The target is a TnsA endonuclease-like protein from Bradyrhizobium, possibly a single domain of it.

Target sequence: MNGLRKLILKREVELLNERTFATIQESDTGGPVRPLITGREPHPTGRPLCIKAGHRSLPWESMKVEYPFMEIVEVASPVRYFMSQPHKLTMRVTRFATTLDFFPDFELIADARFVCALNKGAPFWLAAMQWKPDGSPFDGRHLVVEAKEDNDRRNKDPDYQHKLELAKDVYGRIGYSFFTIFRSRDLPTAGDWTAGHEVWLDRKTAVTAIDVARVVHVLTAVGGSAPYSTVAAAIAAGPAGRAALAALHVRRMVSIDLTIDIKRDPTVRLMNDGGALL

Starting sequence of the 92-residue minibinder: SEAKRRIRRIIRRMKRIFENIGSRRPARHMDQLLDQVKKEPPLEMIALLLAYLRLVFRFFIPRMRDRRLARRVERQLRRIERELRRFQRELQ

The predicted pose of the binder on its target:
């Protein structure tokens, strides 16, 4: 068995006067296309359960970049889906008889307004956390993300940069956006991420359509938004209500303003994409 | 109480509607709502049921593949919705 689902995307593209044919290969199961963890790494690794990845446990290799990124996308209201090691991109440049392989770190399906903010240069985490539901239906866009430390040696390699430019053009021609994110610019400090981390910790909390109905009731009564404390208490007293509200946020039934510390009682808004629990 | 018995009958009608179309998850939600009747005042139970129906009309009914069946189910649930709103007014 191959273990890989082949999605042949034969495209002749022209970038910098070069002709390129491209192929995307994905896993048969829809999960990661290659392992990141062998059990013998000299540094920390892990496989957190990810609700937005179909409840898969996904590997990360970098504690400084990949892991924080995974927490961010799991709690980002504009992100519906993500996958680590989502596919292999193969590009054949006809002029040089050379095959270039690229394994991007992540693929996302995210709202068009969020992608627009990224295209305008917003730091990734801020674009994600400042996004607010506006009543419009989810307009899903495919994003491919390459995540890097600021001092990645490849940043100064002209051949690597050329490969990324080709990949960006190939992705663009099939309607995918491509972003390179950097730790210092695109990821929050620990102090700025307290609220997001607290919500992420409770992502696995069991929730039901009754919990959703309680939240819909309280939010509808006041025009669609209310303080965190009010919404959490409507579900259950104390820690149980807070844990359930966090899980509903991750499942995109509500959106908590995670730019505000939880203890400062941020606004919670009803999301327009809440049918998954039915 | 008499109000809670009426609410249980309404929930059981909703459950049968979902069972008749083979929808296991909404039918299980009806069982969970039945368990809540003992714990909640009647007005709060009515509000919860109306909120649940809003989710069904917005997200469940439009996604049903058999559109003729979907319209029939929606009519049945709209009748229940009107009954709940009348009952809500009676208790207020």
């Amino acid at each position: 068995m191959n273990g890989l689902r082949k999605l042949i995307l034969k495209r002749e593209v022209e970038l910098l006067n070069e002709r390129t044919f491209a192929t995307i290969q994905e896993s048969d199961t829809g999960g990661p296309v290659r392992p990141l963890i062998t059990g013998r790494e000299p540094h920390p690794t892990g496989r957190p359960l990810c609700i937005k990845a179909g409840h898969r446990s996904l590997p990360w290799e970098s504690m400084k970049v990949e892991y924080p990124f995974m927490e961010i996308v799991e709690v980002a209201s504009p992100v519906r889906y993500f996958m680590s090691q989502p596919h292999k991109l193969t590009m054949r440049v006809t002029r040089f008889a050379t095959t270039l392989d690229f394994f991007p770190d992540f693929e996302l399906i995210a709202d068009a307004r969020f992608v627009c903010a990224l295209n305008k240069g917003a730091p990734f985490w801020l674009a994600a956390m400042q996004w607010k539901p506006d009543g419009s239906p989810f307009d899903g866009r495919h994003l491919v993300v390459e995540a890097k430390e600021d001092n990645d040696r490849r940043n100064k390699d002209p051949d690597y940069q050329h490969k990324l430019e080709l990949a960006k053009d190939v992705y663009g021609r099939i309607g995918y956006s491509f972003f390179t994110i950097f730790r210092s610019r695109d990821l929050p400090t620990a102090g700025d991420w307290t609220a997001g981390h607290e919500v992420w910790l409770d992502r696995k909390t069991a929730v039901t359509a009754i919990d959703v109905a309680r939240v819909v009731h309280v939010l509808t009564a006041v025009g669609g938004s209310a303080p965190y404390s009010t919404v959490a208490a409507a579900i259950a007293a104390g820690p149980a209500g807070r844990a359930a509200l966090a899980a509903l946020h991750v499942r995109r039934m509500v959106s908590i303003d995670l730019t505000i510390d939880i203890k400062r009682d941020p606004t919670v808004r009803l999301m327009n994409d809440g049918g998954a629990l039915l | 109480s008499e109000a809670k018995r009426r609410i249980r009958r309404i929930i059981r009608r909703m459950k049968r509607i979902f069972e008749n179309i083979g929808s296991r998850r909404p039918a299980r939600h009806m069982d969970q709502l039945l368990d809540q009747v003992k714990k909640e005042p009647p007005l709060e139970m009515i509000a919860l049921l109306l909120a649940y129906l809003r989710l069904v009309f917005r997200f469940f009914i439009p996604r049903m593949r058999d559109r003729r069946l979907a319209r029939r189910v929606e009519r049945q649930l709209r009748r229940i919705e009107r009954e709940l709103r009348r009952f809500q007014r009676e208790l207020q």

The site comprises a target helix running from Ala209 through Thr220 and the nearby C-terminal segment, which ends at Leu278. The binder rests its second and third helices against this surface. All structures here are modeled, and the effects on binding are estimates that no experiment has tested. Each mutant is made from, and compared with, the best design so far, called the parent.

## Mutant 1: H29F

Under H29F, predicted affinity for the target goes down. His29, in binder helix 2, lies against the target's Ala209 and Leu278. Phenylalanine might seem to suit these nonpolar neighbors, but the mutant cannot be placed reliably on the target. Histidine's shape or polarity may matter.

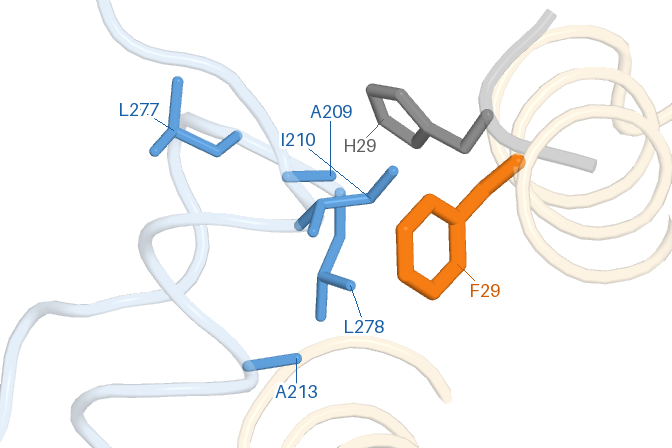
H29F near target Ala209 and Leu278, with the old side chain gray, the new one orange and target residues blue. Throughout, dashed lines are the polar contacts of just the one model drawn; a bond that most other predictions lack is treated as absent in the text.

## Mutant 2: Q36D

The Q36D mutant seems, in the model, to bind less strongly than the parent. Gln36 in binder helix 2 hydrogen-bonds to target Arg214. Aspartate offers a complementary charge but may be too short to reach; no dependable pose emerges to test that idea.

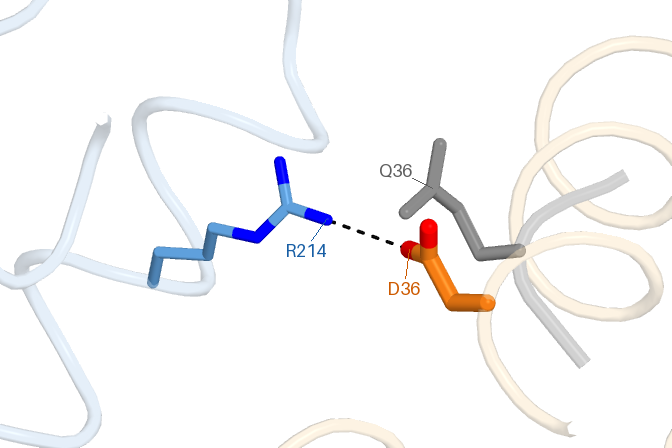
Q36D beside target Arg214.

## Mutant 3: L33V

In the presence of L33V, modeled binding appears unaffected. Leu33 in binder helix 2 packs against target Ile210, which the shorter valine only grazes. Close packing here seems dispensable, but with no gain, leucine stays.

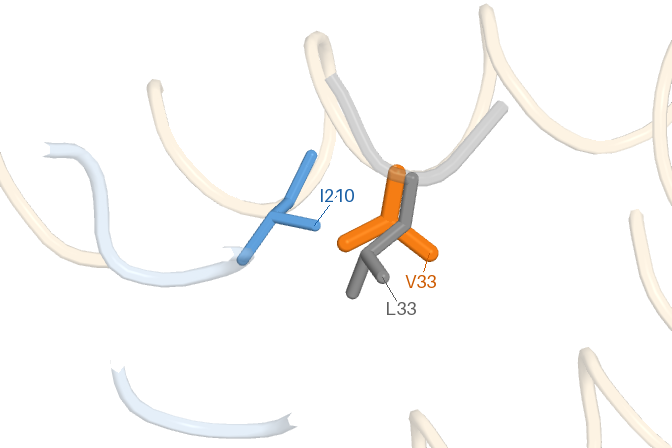
L33V beside target Ile210.

## Mutant 4: L33I

Under L33I, computed affinity falls. Isoleucine is as large as the leucine that meets target Ile210, yet the binder's placement becomes uncertain. Branching near the backbone cannot be the whole reason, since valine shares it, and the contacts leave the difference unexplained.

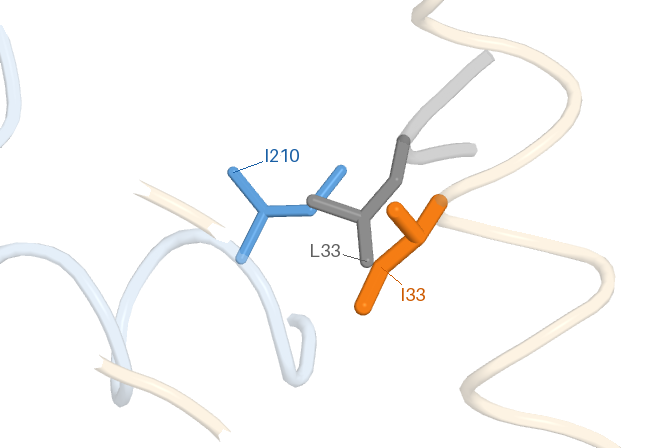
L33I beside target Ile210.

## Mutant 5: R25H

The R25H mutant is predicted to bind less strongly than the parent. Arg25 in binder helix 2 hydrogen-bonds to the backbone of target Ala276 and leans on Leu278. Histidine gives no reliable pose, perhaps because it lacks arginine's reach.

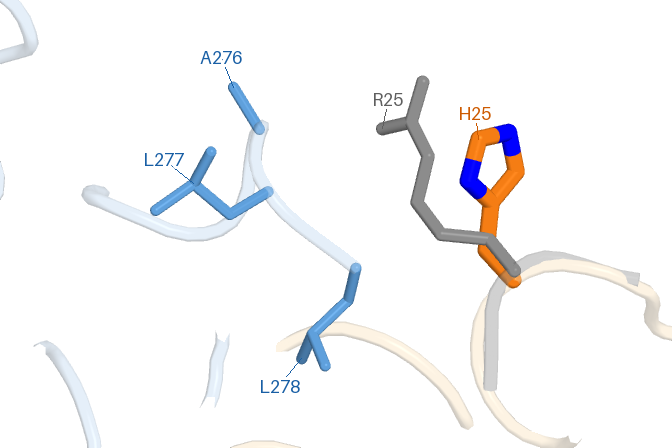
R25H with target Ala276, Leu277 and Leu278.

## Mutant 6: F59N

In the presence of F59N, predicted binding appears greatly enhanced. Phe59 in binder helix 3 lies across target residues Asn272 to Gly275, whereas asparagine contacts only Gly274. This stretch offers mainly backbone and polar groups, which probably suit a small amide better than an aromatic ring.

The interface also adjusts elsewhere. Binder Gln32 gains contact with target Thr208 and a hydrogen bond to the Ala209 backbone, and binder Leu55 reaches target Met253, while binder Gln36 loses its bond to target Arg214. The benefit may therefore extend beyond position 59. This mutant becomes the parent.

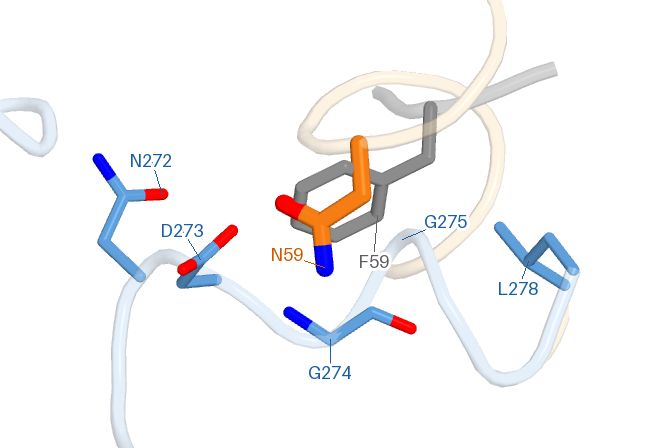
F59N with target Asn272, Asp273, Gly274 and Gly275.

## Mutant 7: Q32E

Under Q32E, predicted affinity goes up. In binder helix 2, glutamate retains glutamine's contact with target Thr208 and its hydrogen bond to the Ala209 backbone, though it no longer packs against Ala209. A negative charge often suits the start of a helix, where Ala209 sits, but no new contact accounts for the gain. The change is carried forward.

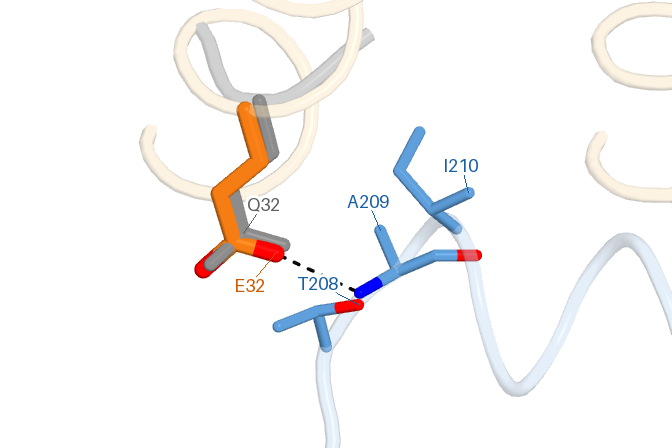
Q32E with target Thr208, Ala209 and Ile210.

## Mutant 8: L55Y

The L55Y mutant is expected to bind more strongly than the parent. Leu55 in binder helix 3 touches target Met253 and Leu278; tyrosine keeps both and adds Val212. Its ring probably fills this hydrophobic patch more completely. The parent now carries F59N, Q32E and L55Y.

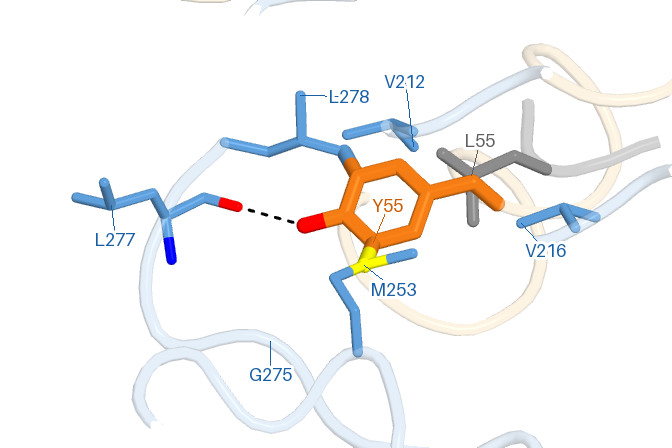
L55Y with target Val212, Met253 and Leu278.

## Mutant 9: H29I

With H29I present, modeled binding appears sharply diminished. His29 still rests on target Ala209 and Leu278 in the parent, while the mutant has no trustworthy pose. Both an aromatic and an aliphatic replacement now fare worse, suggesting that hydrophobicity alone cannot stand in for histidine.

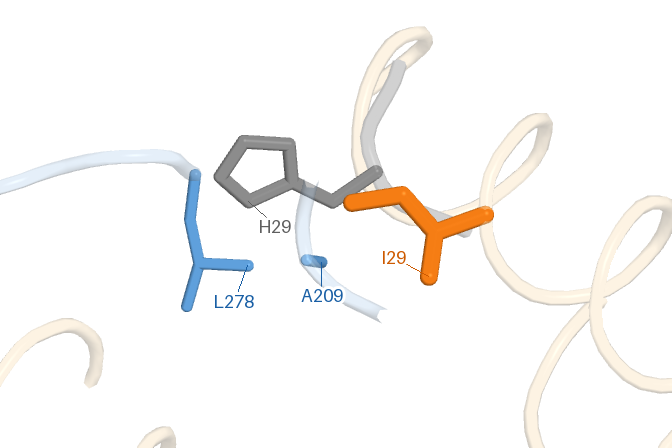
H29I with target Ala209 and Leu278.

## Mutant 10: R54N

Under R54N, computed affinity holds steady. Arg54 in binder helix 3 contacts target Val216 and Thr220, and asparagine keeps only Val216. Neither the positive charge nor the reach to Thr220 seems essential. The parent is retained.

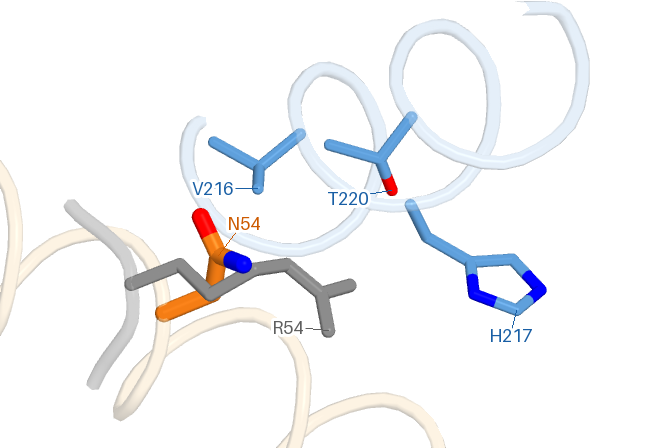
R54N with target Val216, His217 and Thr220.

## Mutant 11: E32Q

The E32Q mutant seems, in the model, to bind about as strongly as the parent. Either side chain touches target Thr208 and bonds to the Ala209 backbone, and binder Arg58 gains contact with target Asn272. Reversing Q32E thus costs little now that Tyr55 is present, so the value of the charge may depend on context. Glu32 stays.

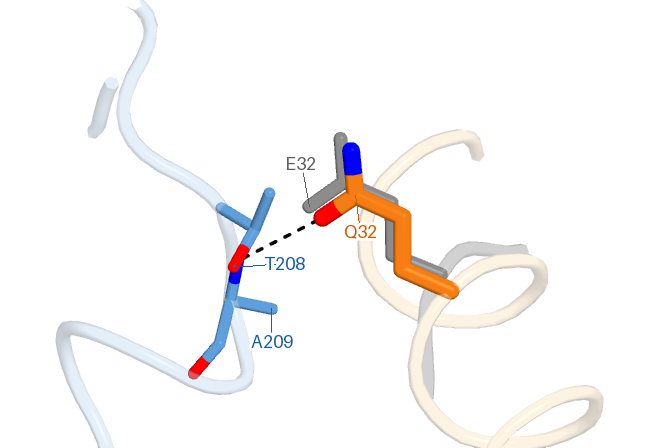
E32Q with target Thr208 and Ala209.

## Mutant 12: A51G

In the presence of A51G, predicted binding appears much weaker. The methyl group of Ala51, in binder helix 3, nestles among target Ala213, Val216 and His217, which glycine scarcely reaches. Other contacts disappear too, including a hydrogen bond from binder Asn59 to the target's Gly274 backbone. Glycine probably leaves a gap and may also loosen the helix.

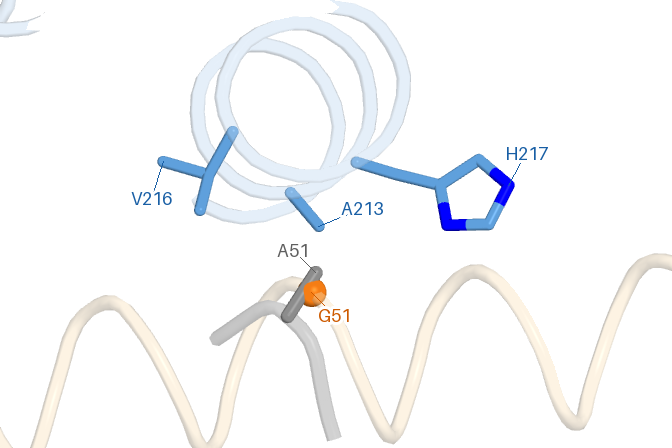
A51G with target Ala213, Val216 and His217.

## Mutant 13: Y52S

Under Y52S, predicted affinity drops. Tyr52 in binder helix 3 presses on target Ala209, whereas serine only brushes Ala213 and Val216. The binder shifts and gains some contacts, but its Ala51 and Tyr55 lose their packing against target Ala213 and Val212, respectively. The large ring may help hold the binder in register.

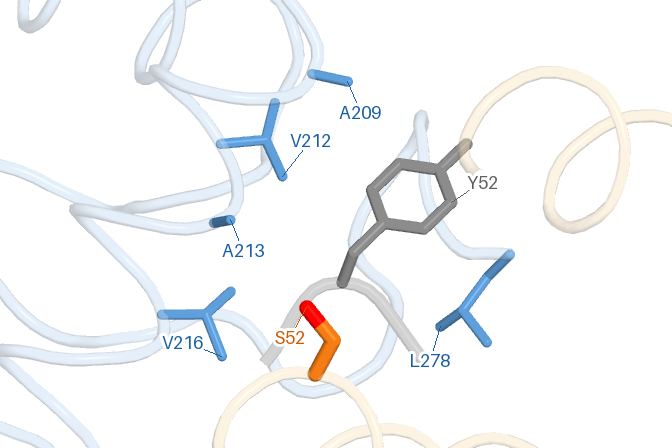
Y52S with target Ala209, Val212, Ala213 and Val216.

## Mutant 14: L48D

The L48D mutant is predicted to bind far less strongly than the parent. Leu48 in binder helix 3 lies against target Ala213 and Arg214. Although aspartate could in principle pair with the arginine, no reliable complex results. Losing nonpolar packing and burying a charge are plausible costs.

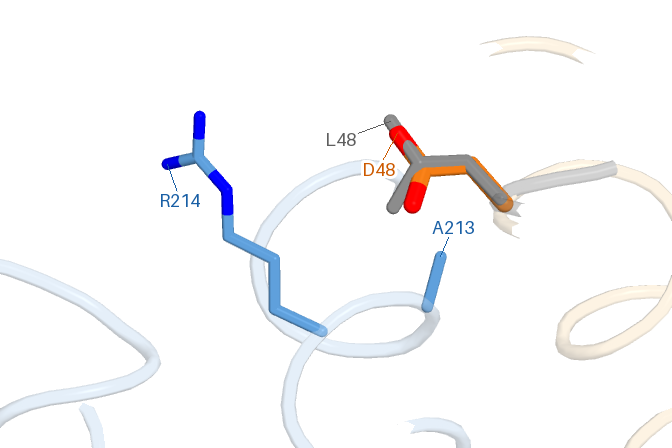
L48D laid onto the parent's pose, with target Ala213 and Arg214.

## Mutant 15: Y55R

With Y55R present, computed binding appears greatly diminished. Binder Tyr55 covers target Val212, Met253 and Leu278, and with arginine the pose is uncertain. A patch that accepts leucine and prefers tyrosine is probably a poor home for a charged group.

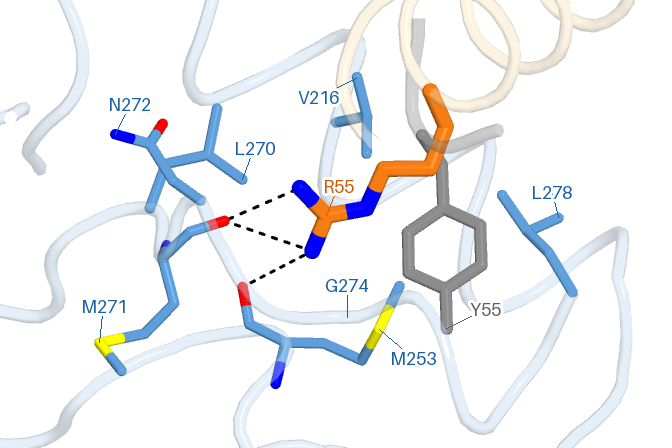
Y55R with target Val216, Met253, Asn272 and Leu278.

## Mutant 16: E32F

Under E32F, predicted affinity falls steeply. The phenylalanine side chain cannot make the hydrogen bond that binder Glu32 forms with the target's Ala209 backbone, and the mutant finds no convincing placement. Since glutamate and glutamine both serve here, a polar side chain seems to be the requirement.

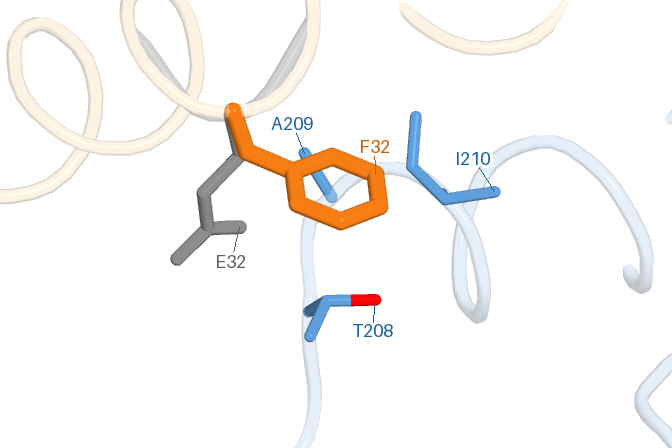
E32F laid onto the parent's pose, with target Thr208, Ala209 and Ile210.

## Mutant 17: R58K

The R58K mutant is expected to bind more strongly than the parent. Arg58 in binder helix 3 only skims target Leu270, Asn272 and Asp273. Lysine hydrogen-bonds to the Met271 backbone and packs against Asn272. Next door, binder Asn59 gains hydrogen bonds to the backbone and side chain of target Asn272, and contact with Asp273. The slimmer lysine may let both residues settle against the loop. The change is kept.

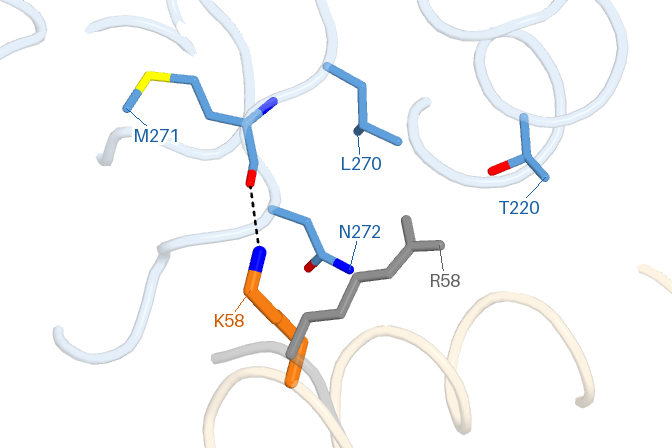
R58K with target Leu270, Met271 and Asn272.

## The resulting design

The best design combines Q32E, L55Y, R58K and F59N. It is predicted to bind far better than the starting design, and its interface is modeled with confidence.

Final sequence: SEAKRRIRRIIRRMKRIFENIGSRRPARHMDELLDQVKKEPPLEMIALLLAYLRYVFKNFIPRMRDRRLARRVERQLRRIERELRRFQRELQ

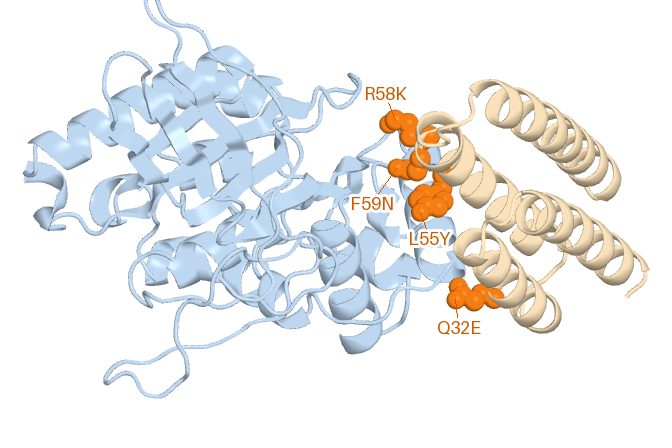
The final complex, with the target pale blue, the binder pale orange and the side chains changed from the start as orange spheres.

## What the target wants

Along the target helix, the predictions favor close, largely nonpolar packing: binder Leu48 against Ala213 and Arg214, Ala51 among Ala213, Val216 and His217, and the bulky Tyr52 against Ala209. Binder position 55 does best with tyrosine spanning target Val212, Met253 and Leu278.

Where the target offers backbone, they favor hydrogen-bonding side chains: glutamate or glutamine at binder position 32 for Ala209, and Lys58 and Asn59 for the target stretch from Met271 to Gly275. Binder Arg25, His29 and Gln36 are preferred to the replacements tried, while position 54 tolerates asparagine and position 33 accepts valine but not isoleucine.

The predictions disfavor aspartate at 48 and arginine at 55, which put charge into packing positions, phenylalanine at the polar positions 32 and 59, hydrophobic replacements for His29, and trimming away the side chains at 51 and 52.